# Interface edits in a nanobody designed against a SycD/LcrH chaperone

The starting design was a 121-residue nanobody (VHH) modelled against a SycD/LcrH family type III secretion system chaperone from Thalassomonas, possibly represented by a single domain.

Target sequence: MILTQEKIAQDQALGEQVFEFIGKGGSLRELKNIDDKTMEAIYYVAYNLYQNGKYEDALKVFKFLGLYDHLEKKYLMGIGGCQQMLQQYKDAINSYSLAALLDISNPLPPLHAAECYLALGDFENATSGFTAALEFAGNQDGYEEVRDKATKMLALVNNKLS

Starting nanobody: QVQLQESGGGLVQPGGSLRLSCAASGRISSSDVLSWFRQAPGKEREFVAVAPWSSDLAFYADSVQGRFTVSRDDAKNTVYLQMNSLKPEDTAVYYCAINRDGSYPRGYLYWGQGTQVTVSS

A model of the two together, with the target as the first chain:
């Protein structure tokens, strides 16, 4: 109740303070030894920025997180998502490719990389990516929307190649 | 597999309040993120709020900041959306959704069936 609301406000304020610190040119050395709770708060500040369409700001925060934990796939997916929405398609493909290496069973990195290839007009690599997304999704529960999107996009790309 | 059931929608006057519930059944992981979305007729579904299952953090769309509050009852696997100072612009079907790890913010989501909120005099 009151304690819970105070903790929520404290966590959000901490994440916003780190975001403003980075925006003012604060050194990463000054932010060394950030604990897991603080990293999580910062992650959700970036998440909220993304959901509000503030992709440039979200990207800065996701990149900061990636510098501290480059093996965390959700930071790479966030970076890639921001880059894709900013039409930085080659950079997004690189971010998604790294995320795929960290999570080989996840169909989303190849799905989104394929979307970027499609936007670049690289229909062969788009086809490979959508196909890989279908293979990774397989018949597993929870990937119905991924399968539907990949199938529709493959049909679109096939029309372009024919 | 997770199933989500929203409830608590209804008709309310401008300036009024409603409390929506989202009950989750099935396996919930500490890495799961519950979100609220809404969709008005003829518009795309839009983000409302996000609340990681494992923490007390909650974040809101700019359009609802300060008016909506998320809370949670872990014993019931239920998340609440308290909506205060409601405006006609808040009229929509409200959905809860769970985002699995590794795919934020472009992750796949499990969706509930939605609950109608209508703000009208």
């Amino acid at each position: 109740m009151i304690l819970t609301q105070e903790k929520i406000a404290q966590d959000q304020a901490l994440g916003e303070q780190v975001f403003e610190f980075i925006g003012k040119g604060g050194s990463l050395r000054e932010l060394k030894n950030i604990d897991d709770k603080t990293m999580e708060a910062i992650y959700y500040v970036a998440y909220n920025l993304y959901q509000n369409g503030k992709y440039e700001d979200a990207l800065k925060v996701f990149k900061f997180l990636g510098l501290y934990d480059h093996l965390e796939k959700k930071y790479l997916m966030g970076i890639g998502g921001c880059q894709q929405m900013l039409q930085q398609y080659k950079d997004a493909i690189n971010s998604y490719s790294l995320a795929a290496l960290l999570d080989i069973s996840n169909p989303l990195p190849p799905l989104h990389a394929a979307e970027c290839y499609l936007a670049l007009g690289d229909f062969e690599n788009a086809t490979s990516g959508f196909t890989a997304a279908l293979e990774f999704a397989g018949n597993q529960d929870g990937y119905e929307e991924v399968r539907d999107k990949a199938t529709k996009m493959l049909a679109l790309v096939n029309n372009k190649l024919s | 597999q997770v199933q989500l059931q929203e409830s608590g929608g209804g008709l309310v006057q401008p300036g009024g309040s409603l409390r929506l519930s989202c009950a989750a059944s099935g396996r919930i992981s500490s890495s799961d993120v519950l979100s609220w979305f809404r969709q008005a007729p003829g518009k795309e579904r839009e983000f409302v709020a996000v609340a990681p299952w494992s923490s007390d953090l909650a974040f809101y769309a700019d359009s609802v900041q300060g008016r909506f509050t998320v809370s949670r009852d872990d014993a019931k696997n239920t998340v609440y959306l308290q909506m205060n100072s409601l405006k006609p612009e808040d009229t929509a079907v409200y959905y809860c959704a769970i985002n699995r790890d590794g795919s934020y913010p472009r992750g796949y989501l499990y969706w509930g069936q939605g609950t109608q909120v209508t703000v009208s005099s």

Residues are numbered sequentially along each chain, without an antibody numbering scheme. All structures, and every gain or loss described here, are computational estimates rather than measurements.

The nanobody lay across a largely helical surface. Its CDR2 covered target Y44 and Y47 and reached I8, D11 and Q12, while its framework met target Q51, N52 and K54. CDR3 extended from target Y47 and Y50 toward L108, H112 and G142. Each trial was made from, and compared with, the parent sequence, meaning the best design up to that point. Edits always refer to nanobody residues.

## The CDR3 loop and the edge of CDR2

In trial 1, P105Y was computed to be unfavorable. The proline had rested against target Y47 and Y50, and the variant could not be placed with confidence. A tyrosine may have been too bulky there, or the loop may have needed proline's constrained backbone.

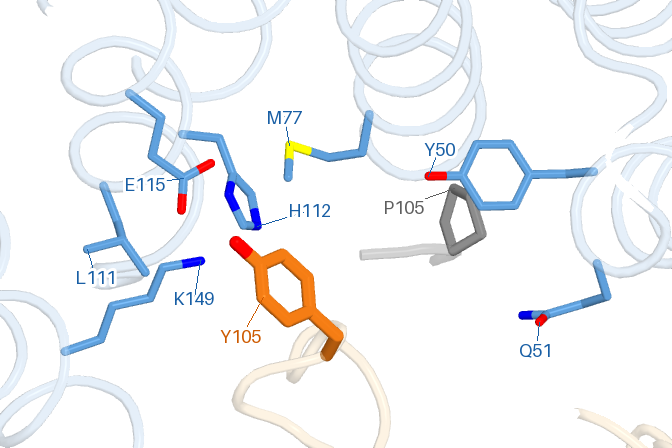
P105Y overlaid on the parent's pose near target Y50, Q51 and M77, with the old side chain gray, the new one orange and target residues blue. Only one of the repeated predictions is pictured each time, with dashes for its possible hydrogen bonds; the text follows the consensus of the predictions, so the two can differ.

Trial 2, D56K/L109E, gave a poorer predicted binder. In the parent, D56 of CDR2 lay against target I8, and L109 of CDR3 only grazed target E145. No reliable pose emerged. The new glutamate might have been repelled by E145, but the two edits were not separated.

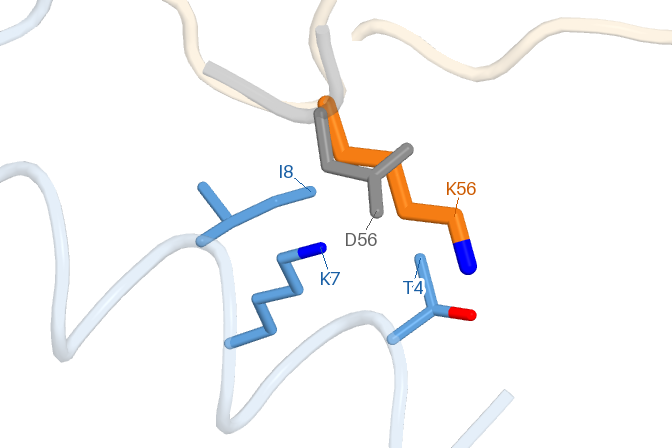
D56K overlaid on the parent's pose beside target T4, K7 and I8.

G102S/Y104R, in trial 3, was computed to be unfavorable. Nanobody G102 had made no persistent contact, and Y104 had brushed target Y43, Y47, K74 and M77. The variant's placement was uncertain. Losing glycine's flexibility or bringing a positive charge near K74 could each have contributed.

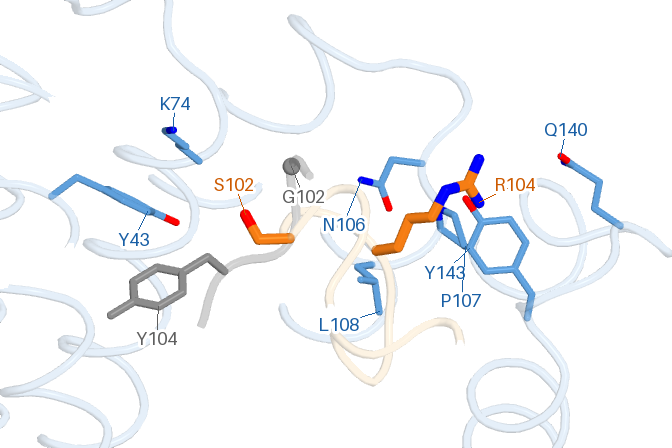
G102S/Y104R overlaid on the parent's pose, with target Y43, K74, L108 and Y143.

## Contacts around target Y44 and H112

Trial 4 introduced F59Y/R106N and produced a much better predicted binder. In CDR3, R106 had formed a salt bridge with target E115 and a hydrogen bond with Q84, but sat near the like charge of K149. The shorter, neutral asparagine gave up these interactions and hydrogen-bonded to target Y96, while keeping the packing on Y50 and H112 and the backbone hydrogen bond to H112.

In CDR2, F59 had touched target Q12, Y44, V45 and N48, whereas Y59 touched A41 and Y44. The pose shifted, bringing nanobody V50 onto target Y44 and nanobody Y104 onto target K73. This trial alone could not apportion the gain. Both edits entered the parent sequence.

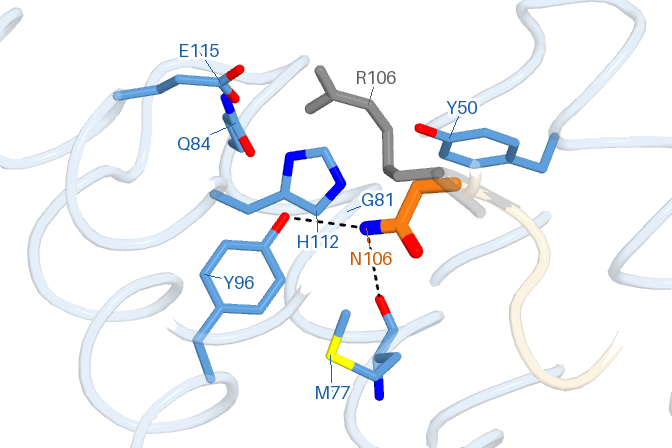
R106N among target Y50, Q84, Y96, H112 and E115.

In trial 5, L57H/G107L was computed to be strongly unfavorable. Nanobody L57 in CDR2 had no stable contact in this parent, and G107 in CDR3 only skimmed target L108. The variant had no dependable pose, and such sparse contacts did not explain the loss, although leucine may have crowded the loop.

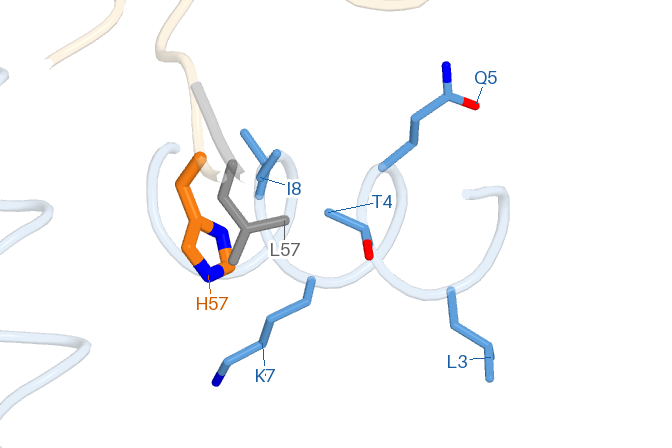
L57H near target L3, T4, K7 and I8.

The N106V/Y108K variant of trial 6 was a far poorer predicted binder. Valine could not supply the asparagine's side-chain hydrogen bond to target Y96, and lysine replaced a CDR3 ring that had packed against target E145. The complex could not be modelled confidently.

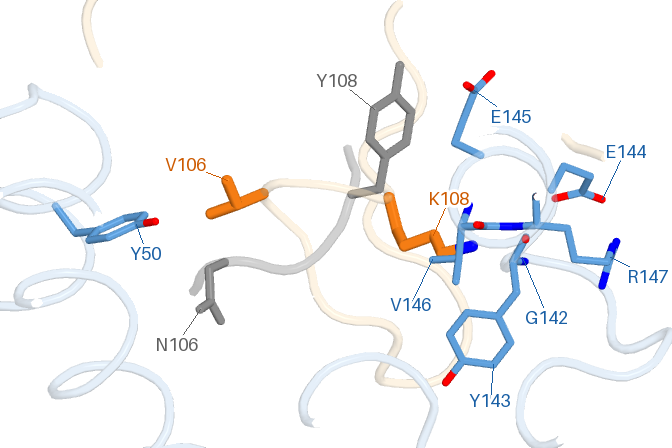
N106V/Y108K overlaid on the parent's pose, with target Y50, Y143, E145 and V146.

Trial 7, N106Q/Y108K, was computed to be highly unfavorable and also lacked a reliable pose. Glutamine preserved the amide that had bonded to target Y96, but on a longer side chain. Because this trial and the previous one shared Y108K, the loss could have come from either position. Placing lysine near target E145 was evidently not enough in either pairing.

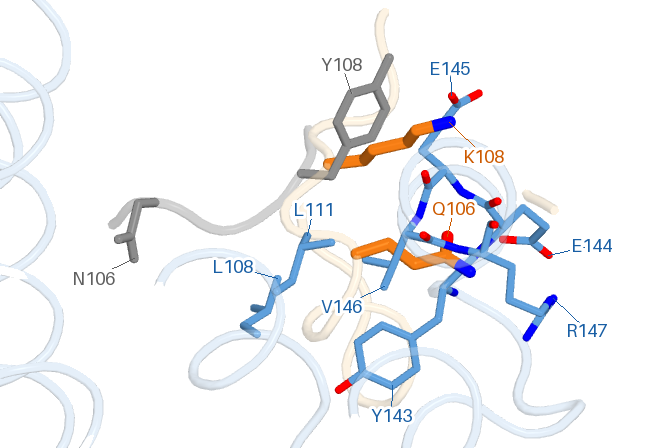
N106Q/Y108K overlaid on the parent's pose, with target L108, L111, E145 and V146.

With Y59W/N106M, trial 8 yielded a poorer predicted binder. The tryptophan kept target A41 and Y44 and added Q12. The methionine packed against target Y50, M77 and H112, but the hydrogen bonds to Y96 and H112 disappeared. Extra packing, together with new framework contacts to target N52 and Q12, apparently did not compensate.

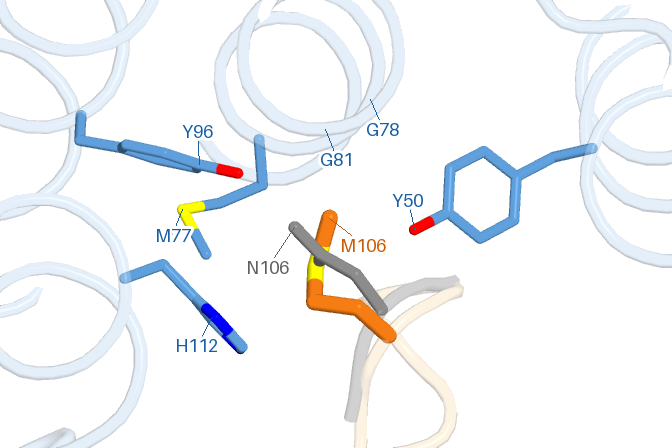
N106M among target Y50, M77, Y96 and H112.

## The periphery of CDR2 and the base of CDR3

S55T, in trial 9, was computed to be favorable. Neither serine nor threonine at this CDR2 position touched the target consistently, so the contacts offered no explanation. The branched side chain may have influenced the loop's shape. The edit was carried forward.

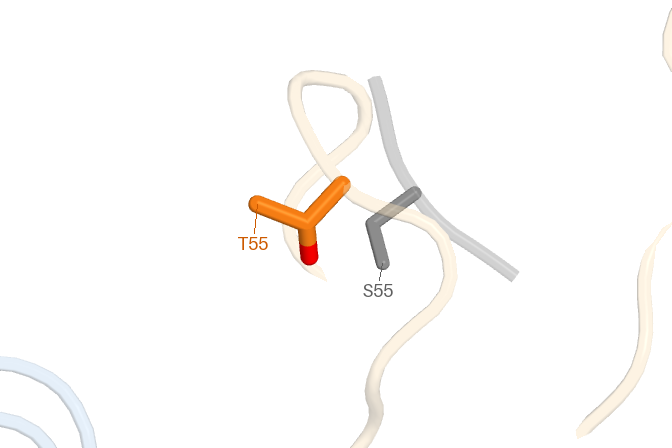
S55T, with no target residue close enough to be drawn.

Trial 10 made the single edit N99D and gave a poorer predicted binder. The asparagine had hydrogen-bonded to target Y47, whereas the aspartate made no lasting contact. Nanobody S54 and T55 gained contacts with target E40, but F37, F47 and V50 lost interactions with target Q51, N52 and Y44, respectively. A charge at the base of CDR3 may have disturbed how the nanobody was seated.

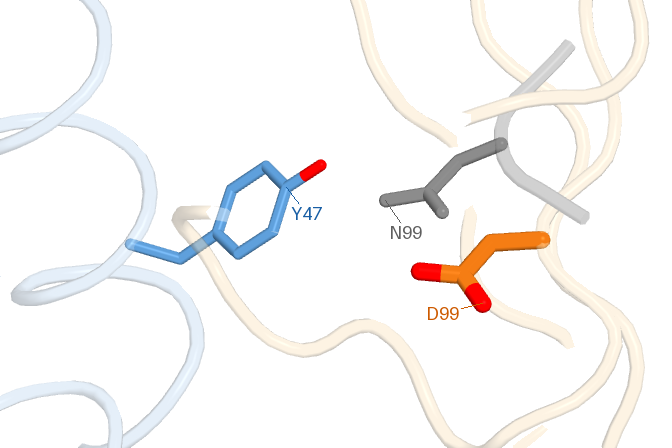
N99D beside target Y47.

## The site between target Y50, Y96 and H112

In trial 11, Y59F/N106R was computed to be markedly unfavorable. These edits restored both starting residues. F59 exchanged target A41 for V45 and N48 while staying on Y44. R106 regained the salt bridge to target E115 and its proximity to K149, but lacked the asparagine's hydrogen bonds to Y96 and the M77 backbone. The pose moved, and nanobody F37 and F47 lost their interactions with target Q51 and N52.

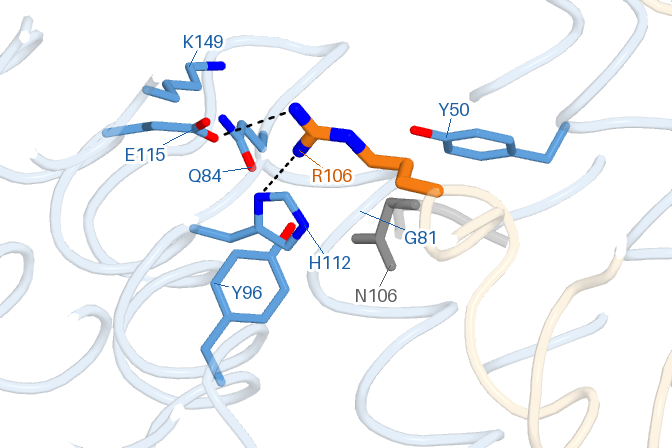
N106R among target Y50, Q84, Y96, H112, E115 and K149.

N106Y alone, in trial 12, made a much poorer predicted binder. The tyrosine kept hydrogen bonds to target Y96 and the M77 backbone and added packing on M77 and G81. However, the backbone hydrogen bond to target H112 was lost, the pose shifted, and framework contacts to target N48, Q51 and N52 were disrupted. Bonding to Y96 was therefore insufficient, and side-chain size probably mattered too.

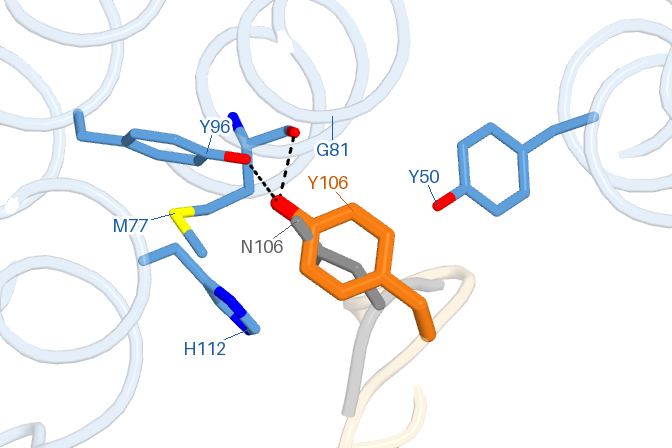
N106Y among target Y50, M77, G81, Y96 and H112.

Trial 13, N106R with Y59 retained, was computed to be strongly unfavorable. The arginine again paired with target E115 near K149, the asparagine's hydrogen bonds vanished, and the same framework contacts were lost in a shifted pose. This isolated position 106 and suggested that R106N had contributed substantially in trial 4. A compact amide seemed to let CDR3 and the framework engage together.

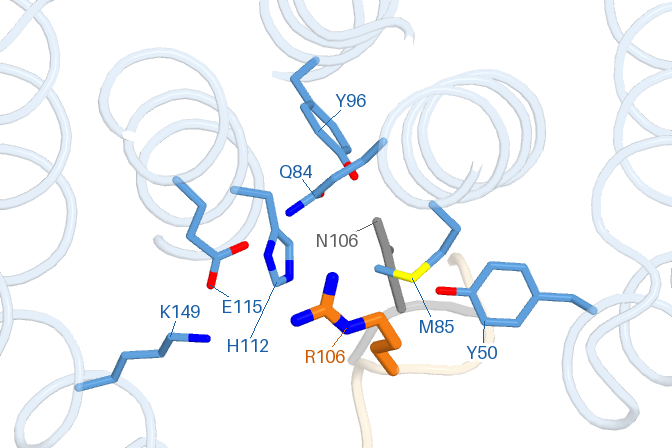
N106R with target Y50, Y96, H112, E115 and K149.

## CDR3 against target L108 and the Y143 region

R100S/D101F, in trial 14, gave a far poorer predicted binder. Nanobody R100 had lain against target G142, while D101 had hydrogen-bonded to the target's own N106 and Y143 and packed on L108 and Y143. No trustworthy pose was obtained. Phenylalanine could not make those hydrogen bonds, a plausible cause, though R100S may also have contributed.

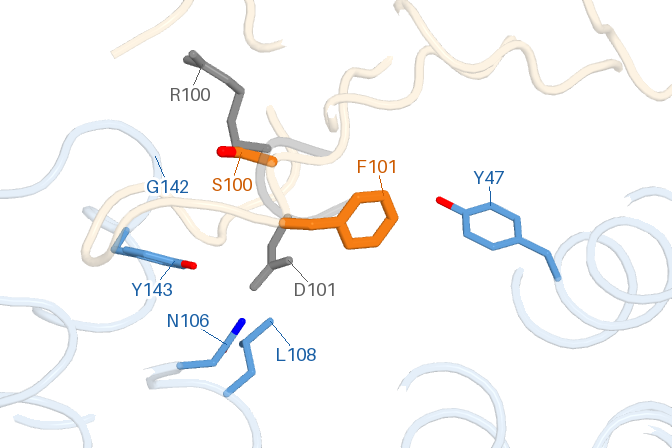
R100S/D101F overlaid on the parent's pose, with target N106, L108, G142 and Y143.

In trial 15, V33A/Y108F was computed to be favorable. In CDR1, V33 had only grazed target Y44 and Y47, and alanine made no regular contact. F108 kept the tyrosine's packing on target L108, L111, E145 and V146 and added K149. Dropping the hydroxyl may have suited this partly hydrophobic patch, but neither edit was tested alone. The hydrogen bond from nanobody N99 to target Y47 was lost, suggesting it was dispensable. Both edits were kept.

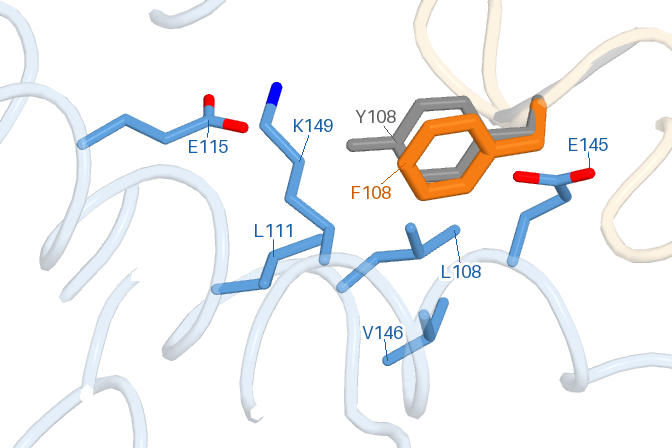
Y108F among target L108, L111, E145, V146 and K149.

Trial 16, D101G/P105A, resulted in a much poorer predicted binder with no reliable placement. Glycine removed the carboxylate that had bonded to target N106 and Y143. Alanine replaced a proline that nestled among target Y47, Y50, F62 and G78 and made a backbone hydrogen bond to Q51. Either edit could have cost contacts and loosened CDR3.

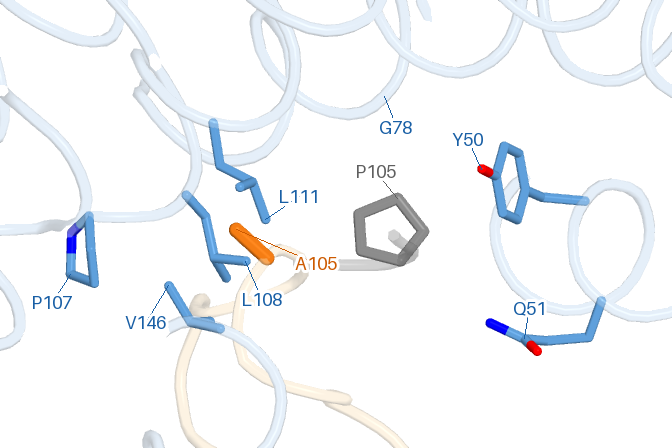
P105A overlaid on the parent's pose near target Y50, Q51 and G78.

## The complete interface

The best design came from trial 15 and carried V33A/S55T/F59Y/R106N/Y108F. It was a much better predicted binder than the starting design, with a confidently modelled interface.

Final nanobody: QVQLQESGGGLVQPGGSLRLSCAASGRISSSDALSWFRQAPGKEREFVAVAPWSTDLAYYADSVQGRFTVSRDDAKNTVYLQMNSLKPEDTAVYYCAINRDGSYPNGFLYWGQGTQVTVSS

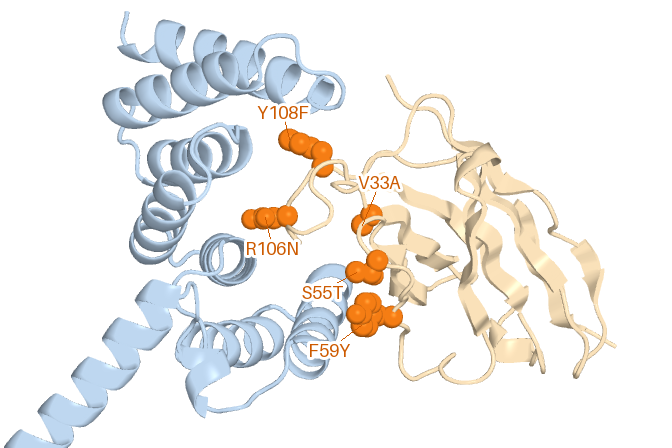
The final complex, with the target pale blue, the nanobody pale orange and side chains that differ from the start shown as orange spheres.

The predictions favored a CDR3 with a compact, neutral amide at nanobody position 106, bonded to target Y96, M77 and H112, and a proline at 105 against target Y47 and Y50. With less certainty, since these positions changed only in paired edits, they favored aspartate at 101 facing target N106 and Y143, and an aromatic ring at 108 against target L108, L111 and V146. Nanobody Y104 added packing on target K73, K74 and M77.

Outside CDR3, the favored pose placed nanobody V50, P52 and Y59 on target Y44, and framework F37 and F47 on target Q51. Threonine was preferred to serine at 55 despite making no steady contact. The predictions argued against arginine or tyrosine at 106, tyrosine at 105 and aspartate at 99, and more tentatively against lysine at 108. A new salt bridge or extra local packing was not favored when it came with the loss of the framework's contacts.